Student: What is the target, and where does the binder sit?

Tutor: It is an unannotated protein from an Actinomycetes bacterium, possibly just one domain. The binder, a nanobody, sits across helices, strands and loops, mostly using its CDR3 loop. Every structure and binding outcome here is computed, and none is measured.

Student: I number each chain sequentially. The target is: MEPLRWALMEASSLNIHQVSFTSSLANTAIDAAERELHVRYGPFAELPGLEASTFEPPTGVFLVATNSLGVVGGVGVRGITPHIGEVKRLWVHDEARRQGVASSLMSAVEEASCDLGFSMLVLETGPLQPEAVSLYHSLGFDQVDELPVSVSTHHEAIRFTKQIRA

The starting nanobody, our first working design, is: QVQLQESGGGLVQAGGSLRLSCAASGNISNIVGMGWYRQAPGKERELVAGIKSSGTTVYADSVKGRFTISRDNAKNTVYLQMNSLKPEDTAVYYCAVLIDFGDVDLSLKLYWGQGTQVTVSS

In CDR1, Asn27 hydrogen-bonds to target His154, His155 and Glu156; in CDR2, Lys52 rests against target Phe44 and Glu46. Does changing asparagine 27 to lysine and lysine 52 to phenylalanine help or harm?

Tutor: It harms predicted binding greatly, leaving no reliable pose. Lost polar contacts may contribute, but the substitutions cannot be judged separately.

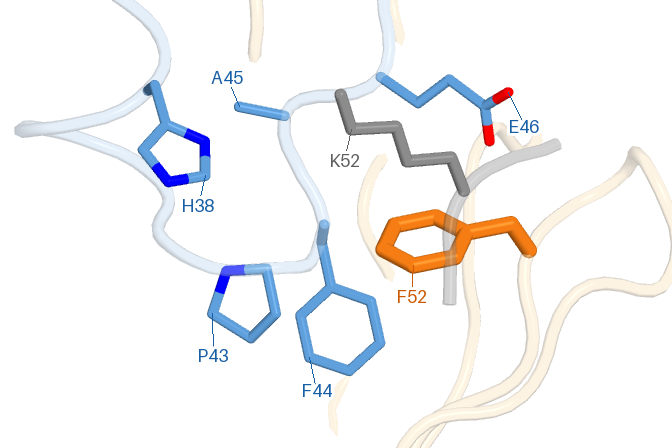
Lysine 52 to phenylalanine near target Phe44 and Glu46, with the old side chain gray, the new orange and target residues blue. These views use one predicted model apiece and draw its polar contacts as dashes; the text counts only contacts that most of the models share.

Student: In CDR3, Leu98 touches target Tyr41 and Ala45, while Val104 nestles among target Val87, Leu123 and Tyr136. Is leucine 98 to tyrosine with valine 104 to threonine predicted to strengthen or weaken binding?

Tutor: To weaken it sharply. No convincing complex forms. Threonine keeps valine's shape, but its hydroxyl may suit that greasy pocket poorly.

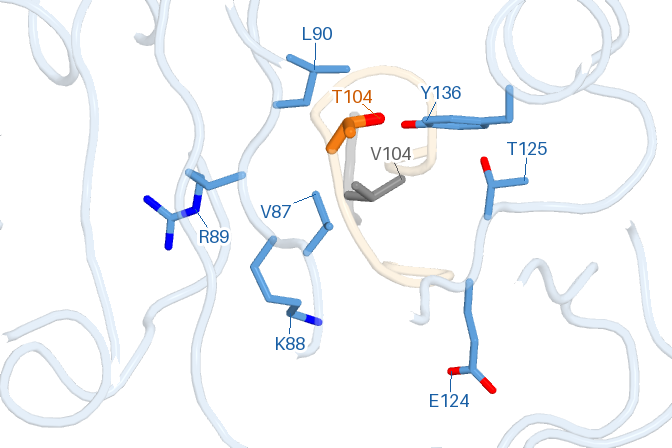
Valine 104 to threonine near target Val87, Leu90 and Tyr136.

Student: Binder Phe101 touches target Pro127 and His154, Asp103 salt-bridges to target Lys88, and Leu106 meets target Leu37, Leu47 and Trp91. Are phenylalanine 101 to asparagine, aspartate 103 to lysine and leucine 106 to lysine an upgrade?

Tutor: No, a large predicted downgrade, with placement uncertain. Plausibly, one lysine faces a like charge and the other a hydrophobic patch.

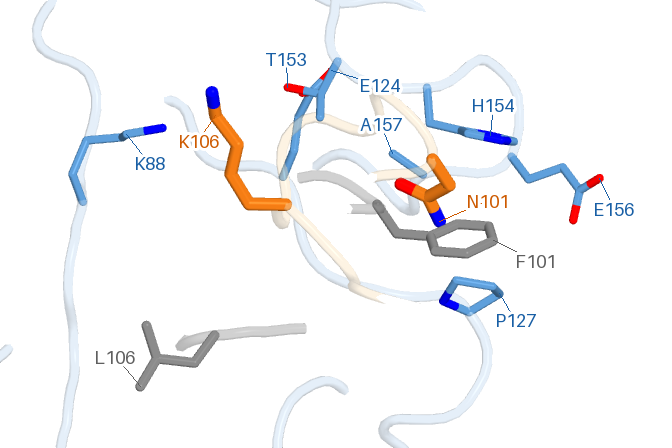
Leucine 106 to lysine and phenylalanine 101 to asparagine, overlaid on the earlier pose, with target Lys88, Pro127 and His154.

Student: Binder Leu106 occupies that patch, and Leu110 touches target Phe44. Does leucine 106 to valine with leucine 110 to glutamate make a stronger binder?

Tutor: Yes, predicted stronger, and it becomes the working design. Val106 keeps the patch, adds target Arg89 and forms a backbone hydrogen bond with target Leu90. Glu110 only grazes target Tyr41. The smaller valine may let the backbones approach, though neither substitution is isolated.

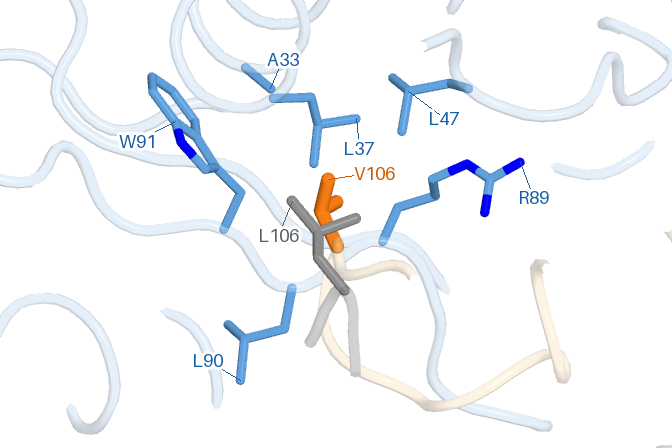
Leucine 106 to valine near target Leu37, Leu90 and Trp91.

Student: Binder Gly50 and Ala96 both skim target Phe44. Do glycine 50 to leucine and alanine 96 to glycine help or harm?

Tutor: They harm modelled binding badly, and no dependable pose emerges. Leucine might crowd that ring, but such faint contacts explain little.

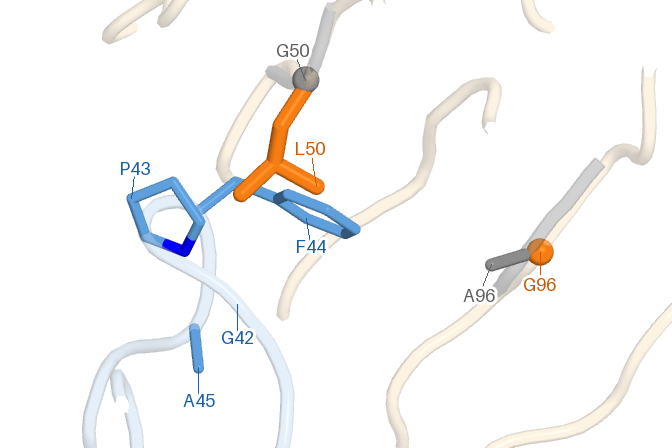
Glycine 50 to leucine and alanine 96 to glycine, overlaid on the earlier pose near target Phe44.

Student: Binder Asp103 now touches target Thr125 and hydrogen-bonds to the target's Gly126 backbone. Does aspartate 103 to serine, with glycine 50 to aspartate beside target Phe44, strengthen or weaken binding?

Tutor: It is predicted to weaken it severely, with no trustworthy pose. Serine may fall short of that backbone, and burying a charge beside phenylalanine is usually costly.

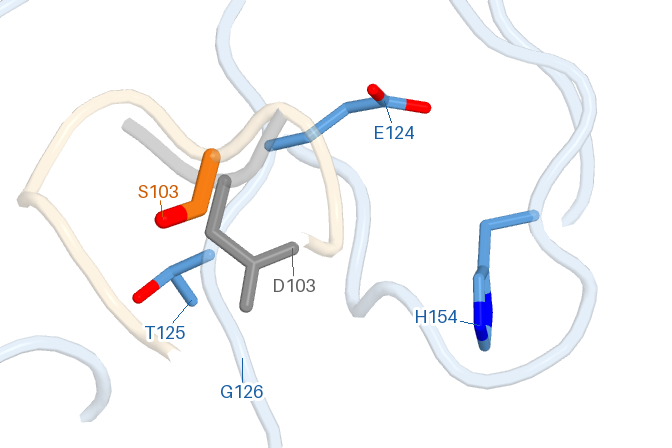
Aspartate 103 to serine near target Thr125 and Gly126.

Student: Binder Ser107 and Glu110 now only brush the target around Tyr41. Is serine 107 to aspartate with glutamate 110 to arginine an upgrade?

Tutor: Yes, a predicted upgrade, and both carry forward. Asp107 salt-bridges to target Arg40 and hydrogen-bonds to target Tyr41. Arg110 lies against that tyrosine and bonds to the target's Arg40 backbone. Two nearly idle positions now engage this helix, which probably explains the gain.

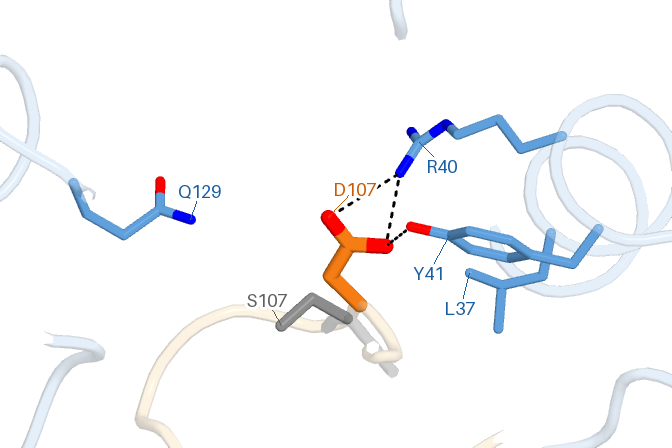
Serine 107 to aspartate near target Arg40 and Tyr41.

Student: Binder Asn27 now skims target His155, Lys52 still meets target Phe44 and Glu46, and Asp105 hydrogen-bonds to target Tyr136. Is the variant with asparagine 27 to serine, lysine 52 to tyrosine and aspartate 105 to leucine stronger?

Tutor: No, predicted far weaker, without a credible pose. Leucine cannot supply that hydrogen bond, and an aromatic at 52 may suit target Glu46 less than lysine does.

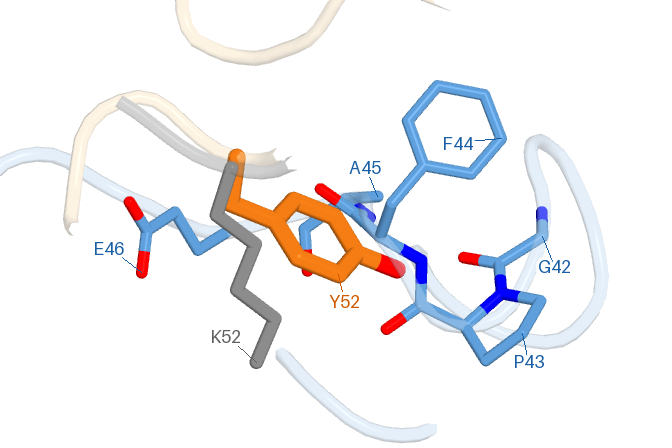
Lysine 52 to tyrosine, overlaid on the earlier pose near target Phe44 and Glu46.

Student: Binder Ser29 hydrogen-bonds to target Thr153, while Gly33 and Val58 graze target Phe44. Do serine 29 to threonine, glycine 33 to aspartate and valine 58 to methionine help or harm?

Tutor: They harm predicted binding heavily. The pose is unresolved, so blame is uncertain; a polar group at 33 may sit poorly beside the ring.

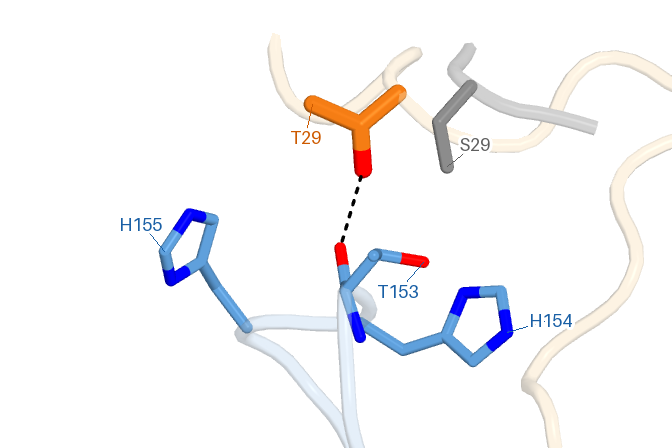
Serine 29 to threonine near target Thr153.

Student: Binder Gly35 scarcely reaches target Phe44, and Phe101 leans on target His154. Do glycine 35 to tyrosine and phenylalanine 101 to tyrosine strengthen or weaken binding?

Tutor: They are predicted to weaken it greatly, leaving no clear placement. A ring replacing glycine might take space that target Phe44 needs.

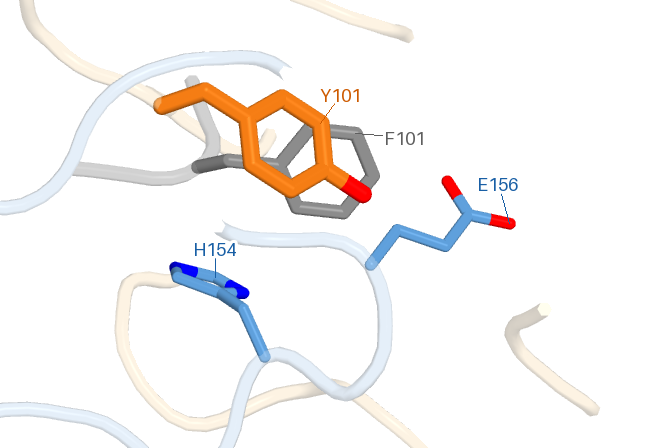
Phenylalanine 101 to tyrosine near target His154 and Glu156.

Student: Binder Val32 touches target Pro48, and Leu108 fits against target Leu37, Tyr41 and Ala45. Is valine 32 to phenylalanine with leucine 108 to valine an upgrade?

Tutor: No, a steep predicted downgrade, with no reliable complex. Valine may underfill leucine's space, or phenylalanine may crowd the proline.

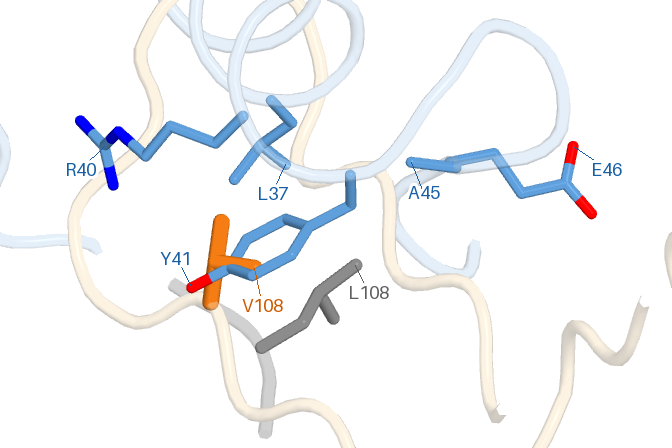
Leucine 108 to valine, overlaid on the earlier pose near target Leu37, Tyr41 and Ala45.

Student: Binder Leu98 contacts target Tyr41, Phe44 and Ala45; Asp103 hydrogen-bonds to target Gly126 and His154. Does leucine 98 to phenylalanine with aspartate 103 to serine make a stronger binder?

Tutor: No, predicted much weaker. Phe98 keeps the same neighbors, while Ser103 touches target Thr125 but loses both hydrogen bonds. That loss is a plausible cause, although the ring's bulk could matter too.

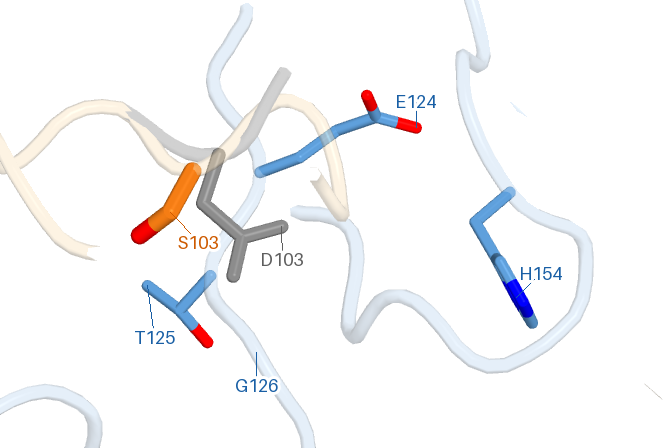
Aspartate 103 to serine near target Thr125, Gly126 and His154.

Student: Binder Leu98 has those same contacts, and Val58 brushes target Pro43 and Phe44. Do valine 58 to serine and leucine 98 to valine help or harm?

Tutor: They harm computed binding greatly. Val98 no longer reaches target Tyr41, and Ser58 grazes only target Pro43. Both substitutions probably thin the hydrophobic cover here.

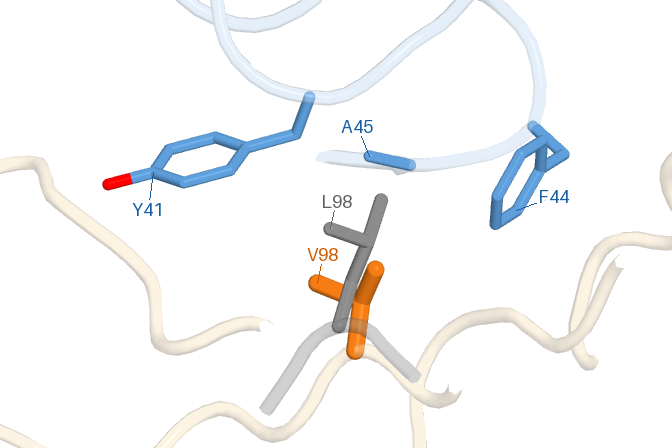
Leucine 98 to valine near target Tyr41, Phe44 and Ala45.

Student: Binder Ile51 hardly meets target Phe44, while Asp107 engages target Arg40 and Tyr41. Do isoleucine 51 to methionine and aspartate 107 to glutamate strengthen or weaken binding?

Tutor: They are predicted to weaken it. Met51 remains marginal. Glu107 keeps the salt bridge and hydrogen bond but stops resting against the tyrosine, suggesting that length matters alongside charge.

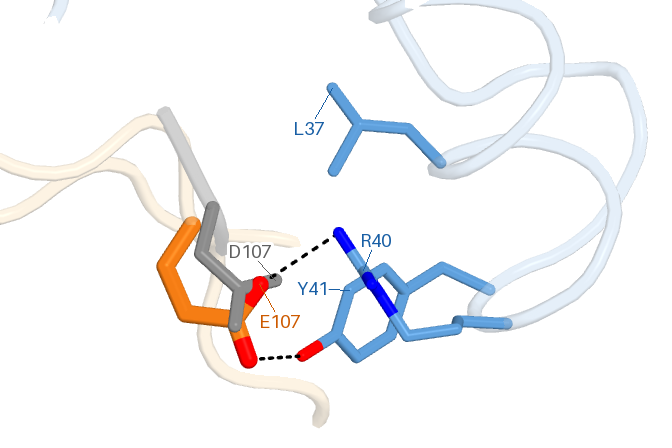
Aspartate 107 to glutamate near target Arg40 and Tyr41.

Student: Binder Asp105 bonds to target Tyr136, and Asp107 to target Arg40 and Tyr41. Is aspartate 105 to arginine with aspartate 107 to leucine an upgrade?

Tutor: No, more of a predicted sidegrade, so the working design stays. Leu107 loses the salt bridge and hydrogen bond, while Arg105 touches target Leu90 and hydrogen-bonds to target Thr125 and Gln129. Gains and losses may cancel.

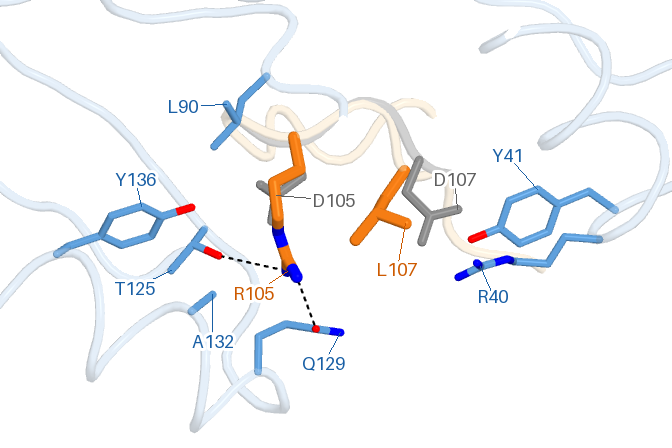
Aspartate 105 to arginine and aspartate 107 to leucine near target Arg40, Thr125 and Gln129.

Student: Binder Asn27 lightly touches target His155, and Gly33 target Phe44. Is the variant with asparagine 27 to lysine and glycine 33 to asparagine stronger?

Tutor: No, predicted far weaker. Lys27 settles against the histidine, and Asn33 touches target Phe44 and bonds to its backbone. However, binder Tyr37 and Leu98 lose their packing against that phenylalanine, so new contacts may displace better ones.

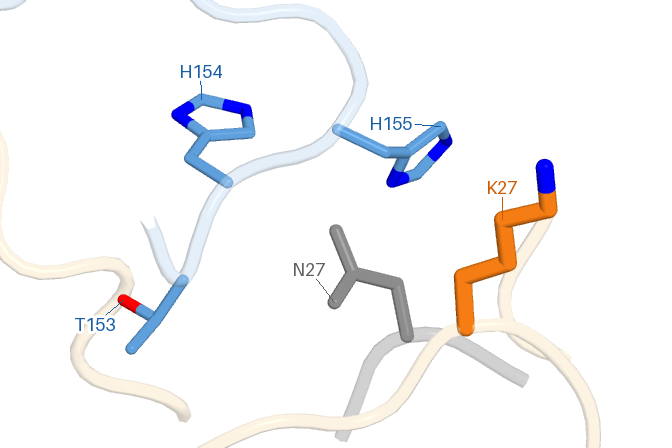
Asparagine 27 to lysine near target His154 and His155.

Student: Binder Gly33 skims target Phe44, Phe101 touches target His154, and Asp105 bonds to target Tyr136. Do glycine 33 to proline, phenylalanine 101 to glutamine and aspartate 105 to glutamate help or harm?

Tutor: They help predicted binding, and all join the working design. Pro33 lies against target Phe44 and Glu46, Gln101 keeps the histidine contact, and Glu105 hydrogen-bonds to both target Thr125 and Tyr136. Proline's nonpolar ring and glutamate's reach may each contribute.

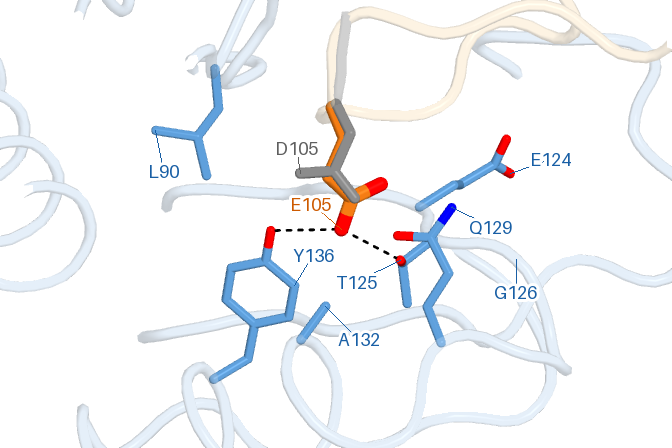
Aspartate 105 to glutamate near target Thr125 and Tyr136.

Student: Binder Gln101 and Glu105 hold those contacts, and Arg110 rests on target Tyr41. Do glutamine 101 to tryptophan, glutamate 105 to glycine and arginine 110 to proline strengthen or weaken binding?

Tutor: They are predicted to weaken it drastically, with no settled pose. Glycine removes the side-chain hydrogen bonds, and both it and proline could reshape CDR3.

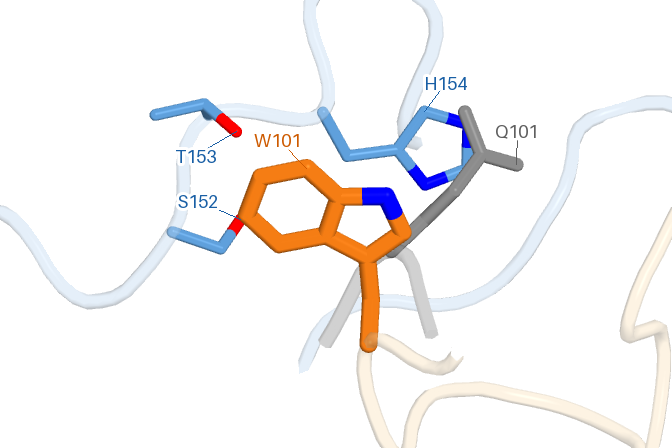
Glutamine 101 to tryptophan, overlaid on the earlier pose near target Thr153 and His154.

Student: Which design is best overall?

Tutor: The one carrying Pro33, Gln101, Glu105, Val106, Asp107 and Arg110. It is predicted to bind far better than the start, with a confidently modelled interface: QVQLQESGGGLVQAGGSLRLSCAASGNISNIVPMGWYRQAPGKERELVAGIKSSGTTVYADSVKGRFTISRDNAKNTVYLQMNSLKPEDTAVYYCAVLIDQGDVEVDLKRYWGQGTQVTVSS

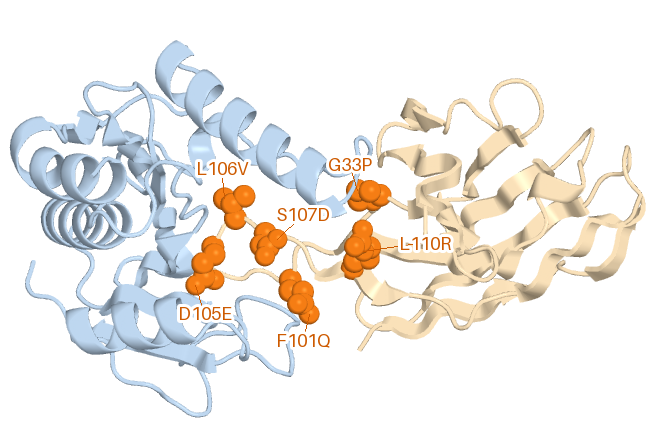
The final complex, target pale blue and binder pale orange, with side chains differing from the start as orange spheres.

Student: What does this target want from a binder?

Tutor: The predictions favor compact hydrophobic residues at binder 104 and 106, with backbones bonding around target Leu90. They favor leucines at binder 98 and 108 against target Tyr41, and binder Pro33, Tyr37, Leu47, Lys52 and Val58 surrounding target Phe44.

Among the binder's polar positions, they favor Asp103 reaching target Gly126 and His154, a long hydrogen-bonding side chain at 105 near target Thr125, and Asp107 with Arg110 beside target Arg40 and Tyr41.

They disfavor polar groups at binder 33, 104 or 106, aromatics at 52, shortened side chains at 98, 103 or 108, and replacing glycines 35 or 50 with larger residues. Because the substitutions come in groups, each single-position preference remains an inference.